The target is Glutathione S-transferase 1-like from Drosophilinae; the sequence shown may be only one domain of it.

Target sequence: MGKITLYGIDGSPPVRSVLLTLKALNLPFEYKVVNLLAGEHMTPEFLKMNPLHTVPTLDDNGFYIGDSHAINAYLVSKYGKTDILYPQELQYRAIVDQRLFYNASVALPSLRAILKQVLFLNELNIPKEKIDALAEVYTTLELYLKDQTYVAGNMQTIADFHFISVITTATVFLEVDRSTYPKLAAWLERAKSLPYYEEANGKGVAGIIGLIKSKDPKIV

Starting binder, a 92-residue minibinder: KKAIFILENDKGEEFKVIITEKDVGDEYVYFIEVYIKEDDEWEFLIEQAPLLKDIIDTDDDGDPSEENLKEVAENFLNMVFKRKFKFKYLKE

Backbone model:
Amino acid sequence: MGKITLYGIDGSPPVRSVLLTLKALNLPFEYKVVNLLAGEHMTPEFLKMNPLHTVPTLDDNGFYIGDSHAINAYLVSKYGKTDILYPQELQYRAIVDQRLFYNASVALPSLRAILKQVLFLNELNIPKEKIDALAEVYTTLELYLKDQTYVAGNMQTIADFHFISVITTATVFLEVDRSTYPKLAAWLERAKSLPYYEEANGKGVAGIIGLIKSKDPKIV
Amino acid sequence: KKAIFILENDKGEEFKVIITEKDVGDEYVYFIEVYIKEDDEWEFLIEQAPLLKDIIDTDDDGDPSEENLKEVAENFLNMVFKRKFKFKYLKE
Repeated sequence: MGKITLYGIDGSPPVRSVLLTLKALNLPFEYKVVNLLAGEHMTPEFLKMNPLHTVPTLDDNGFYIGDSHAINAYLVSKYGKTDILYPQELQYRAIVDQRLFYNASVALPSLRAILKQVLFLNELNIPKEKIDALAEVYTTLELYLKDQTYVAGNMQTIADFHFISVITTATVFLEVDRSTYPKLAAWLERAKSLPYYEEANGKGVAGIIGLIKSKDPKIV
Repeated sequence: KKAIFILENDKGEEFKVIITEKDVGDEYVYFIEVYIKEDDEWEFLIEQAPLLKDIIDTDDDGDPSEENLKEVAENFLNMVFKRKFKFKYLKE
């Protein structure tokens, strides 16, 4: 197995989705911290690996790839001993892909807009409309989970890792109220029961939530 | 509560299936780990995320019996390998 290096910072939700995937696959890797607030993703060295200057960035023995959704699909396809996390069967794959694209085009951007406002722009009055966008994501996930254990079916997939990282971070702005979102709340409890959850996600979530709270943002 | 089963497929490959039963929130779930025997050593194959008892178990209401957990182990291996193999138990 070649040398795997992950560039990122565990405060970043998409980085944590890759950490969850690496742990689920039991893959050894090197982790190189990129301080986004210090601008380390903009150095000439980083731009050579990923001209989009985003984290996570994966280096698999000289093969560079960005975007956590692409990274996770790649990791399971290349290194997975089974296809459970990213099924090859056509209809199951299509559902997982749809969940990944919903995360990439709706769920993650909805959270990222608030994180950028609070952490990078120091704009601490969060419009209610941005919270409403998170609530729409919670409602959509509640519907996906109505009759199944995980977001794409009754088996955990990489789609779950992407939503675990987004939703656990989003709770600092909008709680997952069990009376309103009973299935999503249960799904979160199952996520937190993973033996690698704290290392791959929980520690990073606690760190970024602490930073957000130190800014004392308000919903207006 | 933990149960361990050794199964062999029709190609002679041996698998160790470890089932741990847990309460997670208000739910009762199985954690399943699978190892394959390579060169007389157990190599990690898969650690399955929590599965709801009602989805994988044939016993609706009771504490899982050893026979019930054997069926869970076999059902999980059949799911993982797309029912391509026949399995038999080597330890009970």

Every structure and every binding outcome described here is computed; nothing has been measured.

### Variant 1: V24Y, E27Q and Q48M

The starting design is the first template, the best design so far. Putting V24Y, E27Q and Q48M into it together gives a much lower predicted affinity, so the template stays. In the template, binder Val24 on strand 2 packs against target Glu189, Arg190 and Ser193, and binder Glu27 on strand 3 forms a salt bridge with target Arg190. Binder Gln48 on strand 4 only grazes Ile84, Met155 and Gln156. The variant has no reliable predicted pose, so its new contacts can't be read. Losing the negative charge opposite Arg190 may contribute, but the three mutations can't be separated.

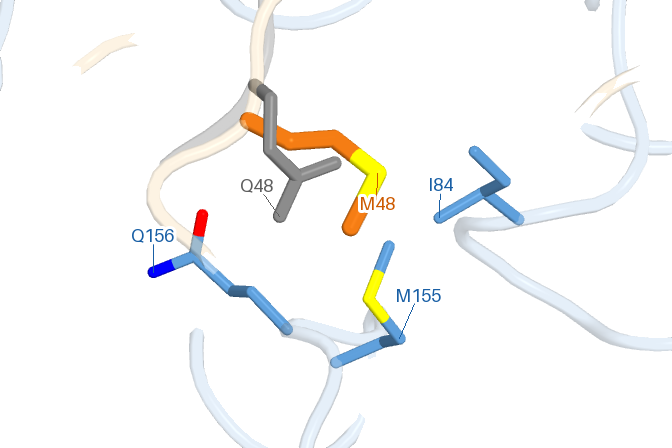
Q48M near target Ile84, Met155 and Gln156 (blue), with the old side chain gray, the new one orange, and the variant laid onto the earlier design's pose. In every panel, a dashed line is a polar contact in that particular model; the description keeps to bonds found in a majority of the models.

### Variant 2: Q48N

Q48N, made alone, is expected to help: predicted affinity is higher, and this variant becomes the template. Binder Asn48 now packs against target Met155 and Gln156, and its side chain hydrogen-bonds to the backbone of Gln156. The shorter amide probably suits this spot better than glutamine did. Elsewhere, binder Lys22 gains a hydrogen bond to the backbone of target Ser193, while binder Val24 and Phe31 lose their packing on that residue.

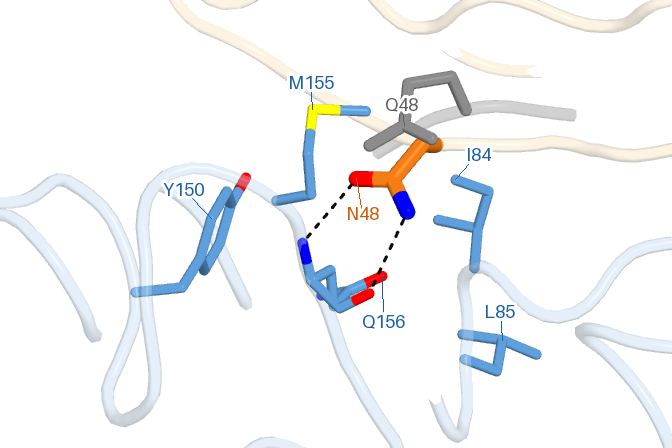
Q48N beside target Ile84, Leu85, Tyr150, Met155 and Gln156.

### Variant 3: E33Q and I46H

With E33Q and I46H combined, predicted affinity is much lower, and the template is kept. Binder Glu33, on strand 3, has no steady contact with the target to lose. Binder Ile46, on strand 4, packs on target Thr82 and Ile84. The variant's pose is too uncertain to show what replaces those contacts. A plausible reason is that histidine is more polar than isoleucine and fits less well beside Ile84, though this pair alone doesn't prove it.

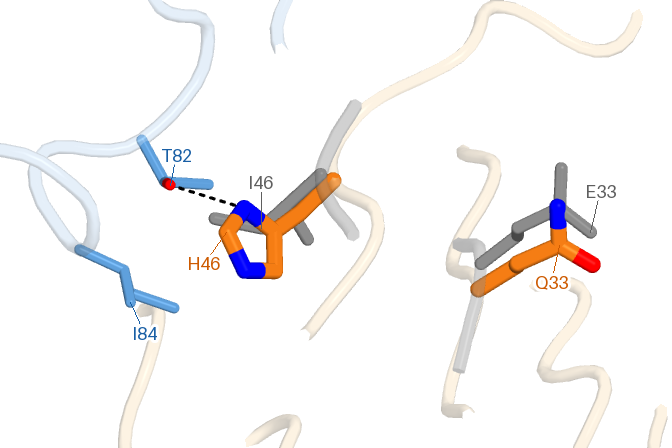
I46H and E33Q, with target Thr82 and Ile84.

### Variant 4: E43S, F44P and F76M

E43S, F44P and F76M together are expected to hurt badly, so the template does not change. In the template, binder Glu43 forms a salt bridge with target Lys81, its neighbor Phe44 packs on target Leu25 and Asn26, and Phe76, on helix 1, packs on target Met155. No trustworthy pose emerges for the variant. The trio removes a charge and two aromatic rings at once, which may explain the size of the drop, but no single mutation can be blamed.

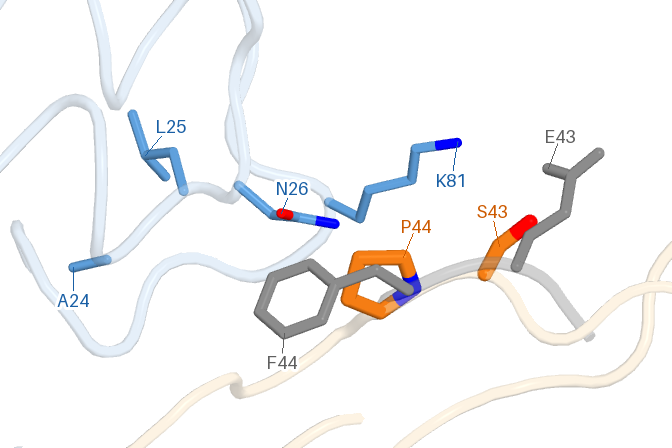
F44P and E43S near target Ala24, Leu25, Asn26 and Lys81, with the variant laid onto the earlier design's pose.

### Variant 5: F31H, A49P and M79I

This variant carries F31H, A49P and M79I, and its predicted affinity is higher; it becomes the template. Binder Phe31, on strand 3, packs on target Leu194, Pro195 and Tyr196, whereas His31 keeps only Pro195. Binder residue 49, in a loop, keeps its backbone hydrogen bond to target Tyr150, and as proline it also packs on Gln156 and Leu194. Binder Ile79, on helix 1, holds the same Met155 contact that methionine had. The added nonpolar surface of Pro49 may help, but the gain belongs to the set.

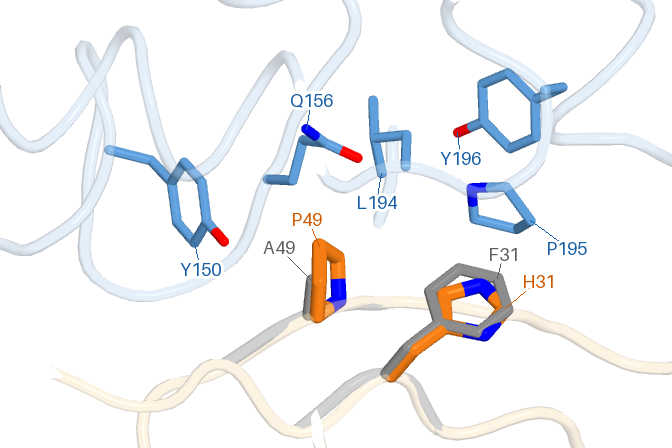
F31H and A49P, with target Tyr150, Gln156, Leu194, Pro195 and Tyr196.

### Variant 6: F44N, P49F and D54T

F44N, P49F and D54T come together, and predicted affinity falls far below the template's, which remains in place. There, binder Phe44 packs on target Leu25 and Asn26, Pro49 has the contacts just described, and Asp54, in a loop, hydrogen-bonds to target Thr149 and packs on Asn154. The variant yields no dependable pose. Replacing a nonpolar ring with a polar amide at position 44 could be costly, but the other two mutations may matter as much.

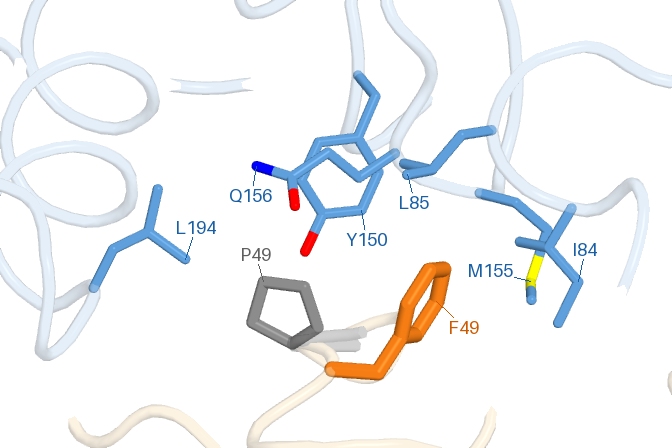
P49F near target Ile84, Leu85, Tyr150, Met155, Gln156 and Leu194.

### Variant 7: V24A and E47Q

V24A and E47Q are expected to help as a pair, and the result is the new template. Binder Ala24 still packs on target Glu189 and Arg190, despite its smaller side chain. Binder Glu47, on strand 4, hydrogen-bonds to target Tyr196; Gln47 instead hydrogen-bonds to the backbone of target Lys23 and Ala24, while still packing on Tyr196. An uncharged amide may suit that backbone better than a carboxylate. Binder Lys22 loses its hydrogen bond to Ser193, so the gain is not uniform, and the two mutations' shares are unknown.

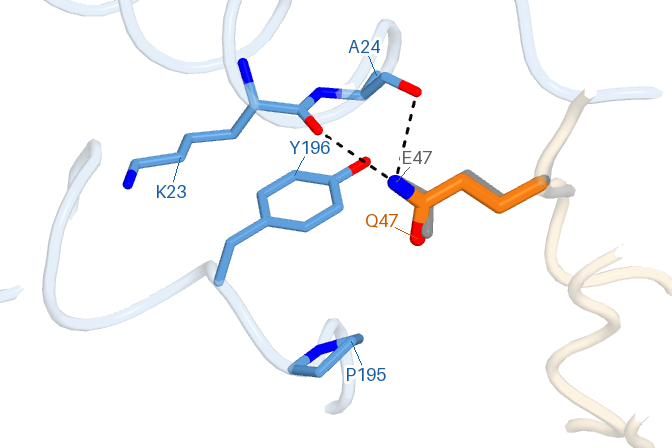
E47Q, with target Lys23, Ala24, Pro195 and Tyr196.

### Variant 8: N48Y

N48Y, tested alone, gives a much lower predicted affinity, and the template holds. The contacts at this position don't explain it: binder Tyr48 keeps the side-chain hydrogen bond to the backbone of target Gln156 and adds packing on Ile84 and Met155. Losses appear nearby, where binder Ala24, Leu45 and Pro50 give up contacts with target Arg190, Thr82 and Met155 respectively. Tyrosine's bulk may disturb the surrounding fit.

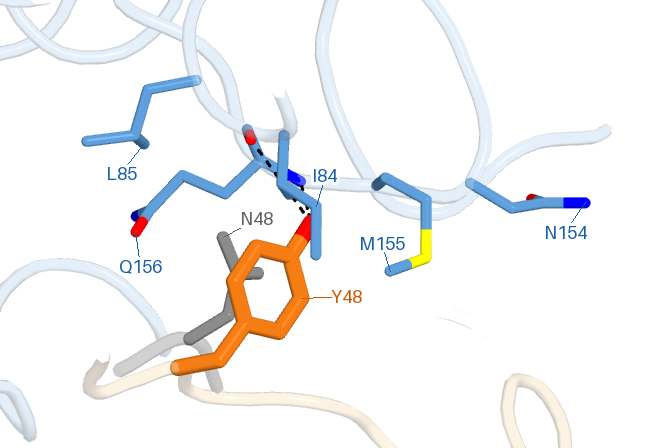
N48Y beside target Ile84, Leu85, Asn154, Met155 and Gln156.

### Variant 9: A24S

A24S is a single small change, and predicted affinity is lower; the template is retained. Binder Ala24 packs on target Glu189 and Arg190, whereas Ser24 makes only slight contact with them and with Ala186. Serine's added polarity may be poorly repaid here. Some neighbors gain contacts, including binder Lys22 with target Ser193, but that is evidently not enough to compensate in the prediction.

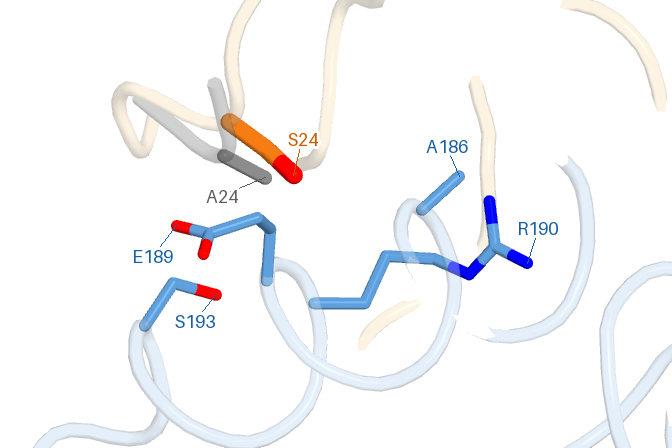
A24S near target Ala186, Glu189, Arg190 and Ser193.

### Variant 10: L45M

L45M leaves predicted affinity essentially unchanged, so the template carries on. Binder Leu45, on strand 4, packs on target Lys81 and Thr82, and Met45 does the same. Both side chains are nonpolar and similar in size, which probably accounts for the even result. Nearby, contact with target Met155 passes from binder Pro50 to Asn48.

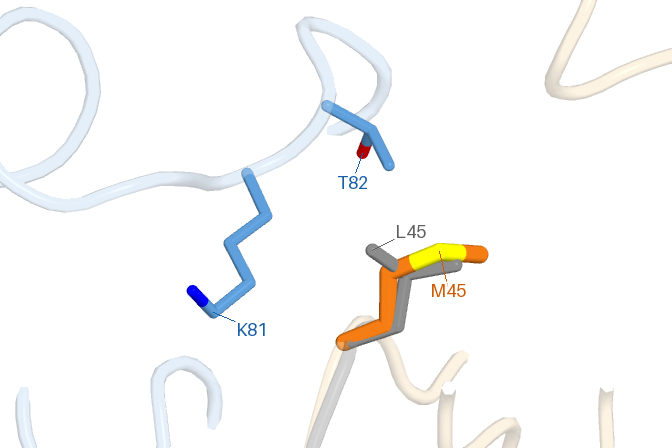
L45M, with target Lys81 and Thr82.

### Variant 11: L45M and I46H

Here L45M returns alongside I46H, and predicted affinity is much lower; the template stands. Binder His46 still packs on target Thr82 and Ile84 and even gains a hydrogen bond to Thr82. Binder Met45, however, now touches Lys81 and Thr82 only weakly, and binder Val80 loses Thr82. Since L45M alone is neutral, the drop points to I46H, or to its combination with Met45. The polar histidine may pay more to leave water than its new hydrogen bond returns.

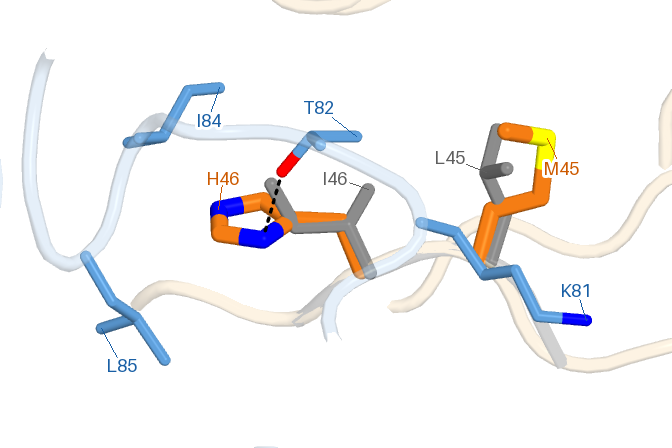
I46H and L45M near target Lys81, Thr82, Ile84 and Leu85.

### Variant 12: K22V and I46H

K22V plus I46H is expected to hurt severely, and the template is unchanged. Binder residue 22, on strand 2, makes only light contact either way: lysine touches target Ser193 and Pro195, valine just Ser193. Binder His46 again gains the hydrogen bond to target Thr82 without a better outcome. Binder Asn48 also loses both its hydrogen bond and its packing on Gln156. The result fits a cost for polar histidine at position 46, though K22V may add to it.

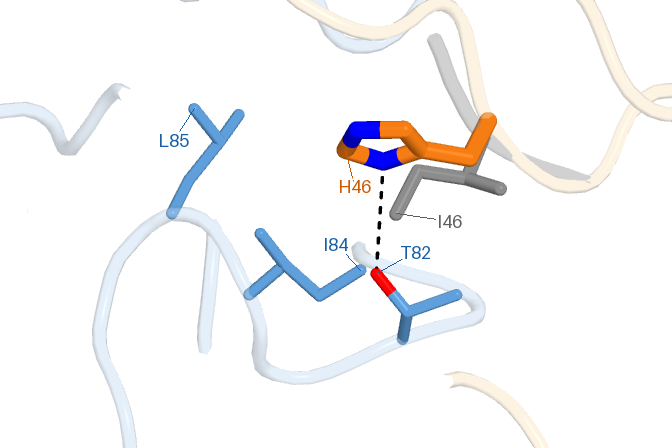
I46H, with target Thr82, Ile84 and Leu85.

### Variant 13: P50S and I79L

P50S and I79L together produce about the same predicted affinity, so the template is not replaced. Binder Pro50, in a loop, packs on target Met155; Ser50 only brushes Tyr150. Binder Leu79 keeps the Met155 contact that isoleucine made, as might be expected from two nonpolar side chains of equal size. Either both mutations are tolerated or their effects cancel; the pair cannot say which.

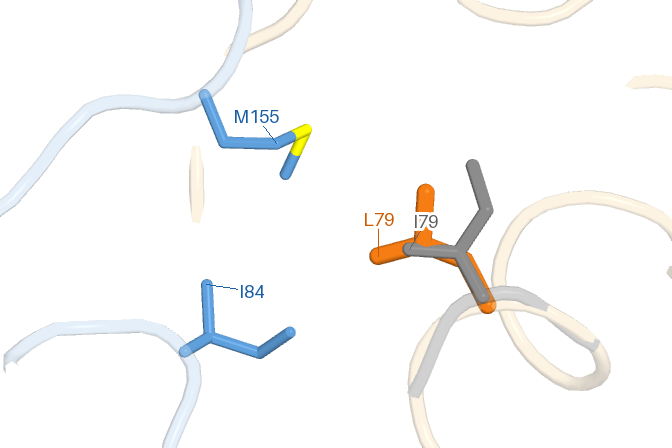
I79L beside target Ile84 and Met155.

### Variant 14: F44M and L45F

The adjacent mutations F44M and L45F bring a much lower predicted affinity, and the template remains. Binder Met44 keeps target Asn26 but loses Leu25, while binder Phe45 keeps Lys81 but loses Thr82. Binder Ile46 also gives up Ile84. New contacts between binder His31 and target Ser193 do not offset this. Moving the aromatic ring from 44 to 45 seems to suit neither site, but the two effects can't be split.

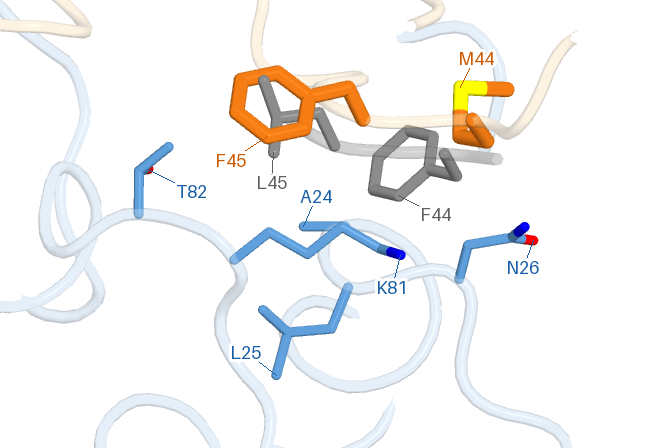
F44M and L45F near target Ala24, Leu25, Asn26, Lys81 and Thr82.

### Variant 15: A24I and K53E

With A24I and K53E, predicted affinity is lower, and the template is kept. Binder Ile24 packs on the same target residues as alanine, Glu189 and Arg190. Binder Lys53, in a loop, barely meets target Thr149, and Glu53 has no steady contact at all. Binder Lys22 even regains its hydrogen bond to the backbone of Ser193. The contacts don't account for the drop, and neither mutation can be singled out.

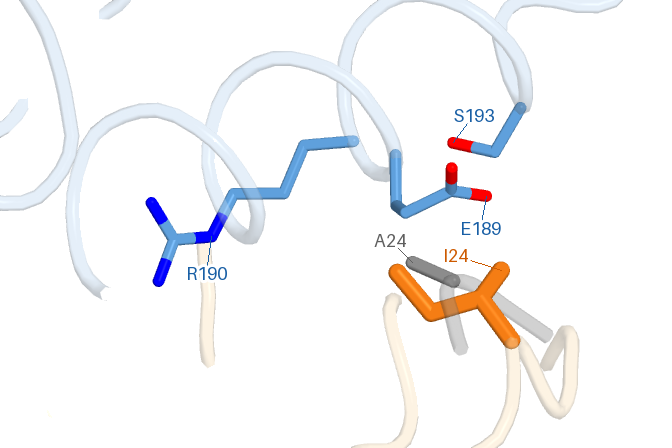
A24I, with target Glu189, Arg190 and Ser193.

### Variant 16: L45W and D54S

L45W and D54S are expected to hurt strongly as a pair, leaving the template as it is. Binder Trp45 packs on target Lys81 but loses Thr82. Binder Ser54 loses both the hydrogen bond to Thr149 and the packing on Asn154. Binder Asn48 also drops its hydrogen bond to Gln156. The large tryptophan may crowd this edge, and the lost aspartate contacts may matter too; the pair leaves both open.

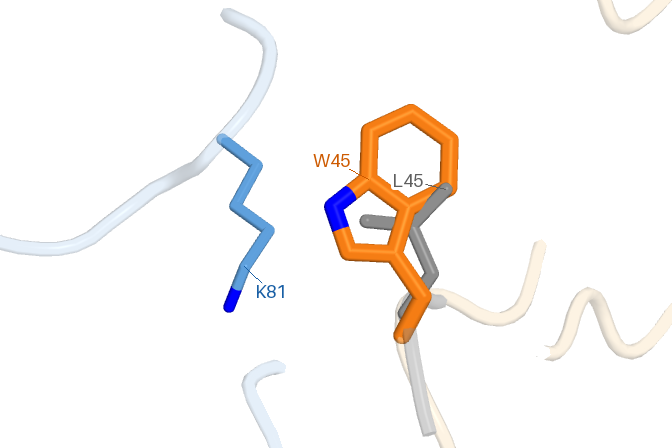
L45W near target Lys81, with the old binder laid onto the new pose.

### Variant 17: K22E and K82M

K22E and K82M together give a much lower predicted affinity, so the template stays. Binder Lys82, in a loop after helix 1, forms a salt bridge with target Asp83, which uncharged methionine cannot do. Binder Lys22 has only light contact with target Ser193 and Pro195, and glutamate reverses its charge. The variant has no reliable pose. Loss of the Asp83 salt bridge is a likely contributor, but K22E is not ruled out.

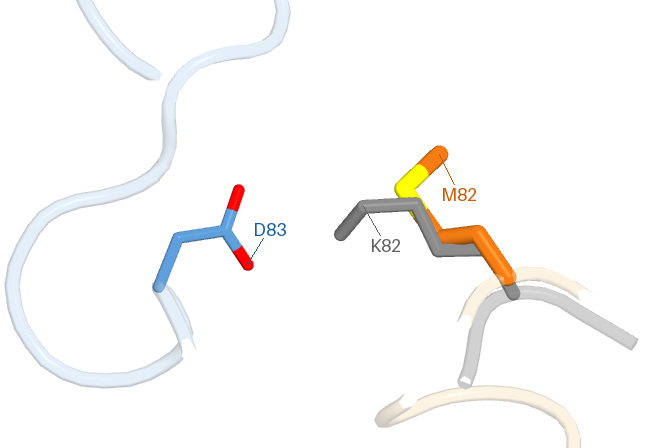
K82M near target Asp83, with the variant laid onto the earlier design's pose.

### The best design

The best design overall is the template set by Variant 7. It carries V24A, F31H, E47Q, Q48N, A49P and M79I, and its predicted affinity is far higher than the starting design's.

Final binder sequence: KKAIFILENDKGEEFKVIITEKDAGDEYVYHIEVYIKEDDEWEFLIQNPPLLKDIIDTDDDGDPSEENLKEVAENFLNIVFKRKFKFKYLKE

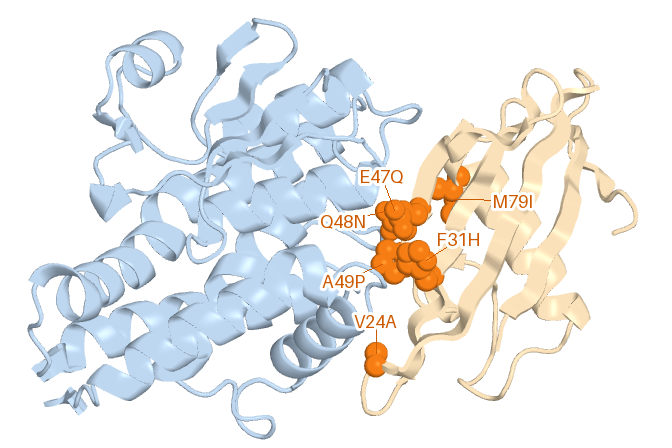
The whole final complex, with the target pale blue, the binder pale orange, and the side chains that differ from the start shown as orange spheres.

### What this target wants from a binder

The predictions favor a binder whose strand 4 and following loop carry much of the interface. Position 48 gives the clearest lesson: asparagine beats glutamine and tyrosine in single changes, so a short amide facing target Gln156 is preferred. At 46, a nonpolar side chain such as isoleucine is favored beside target Thr82 and Ile84; histidine appears in three variants, all much worse, though never alone. Position 45 accepts leucine or methionine equally, while phenylalanine and tryptophan appear only in poor combinations. Phenylalanine looks best at 44, near target Leu25 and Asn26, since proline, asparagine and methionine all come with large drops, again in company.

At 24, near target Glu189 and Arg190, small, nonpolar alanine is favored: serine alone is worse, and isoleucine and tyrosine occur only in losing sets. Gln47, His31 and Pro49 belong to improved combinations, so their individual worth is unproven. Positions 50 and 79 look tolerant, but only as a pair.

Charge matters at the edges. The predictions favor keeping Glu27 opposite target Arg190, Lys82 opposite Asp83, and Asp54 near Thr149, although each was changed only alongside other mutations. What to avoid, on this evidence, is bulk at 48, polarity at 46, and trading away these charged or hydrogen-bonding partners. A new contact is no guarantee of gain: Tyr48 and His46 both add contacts, yet their variants are predicted to bind much less well.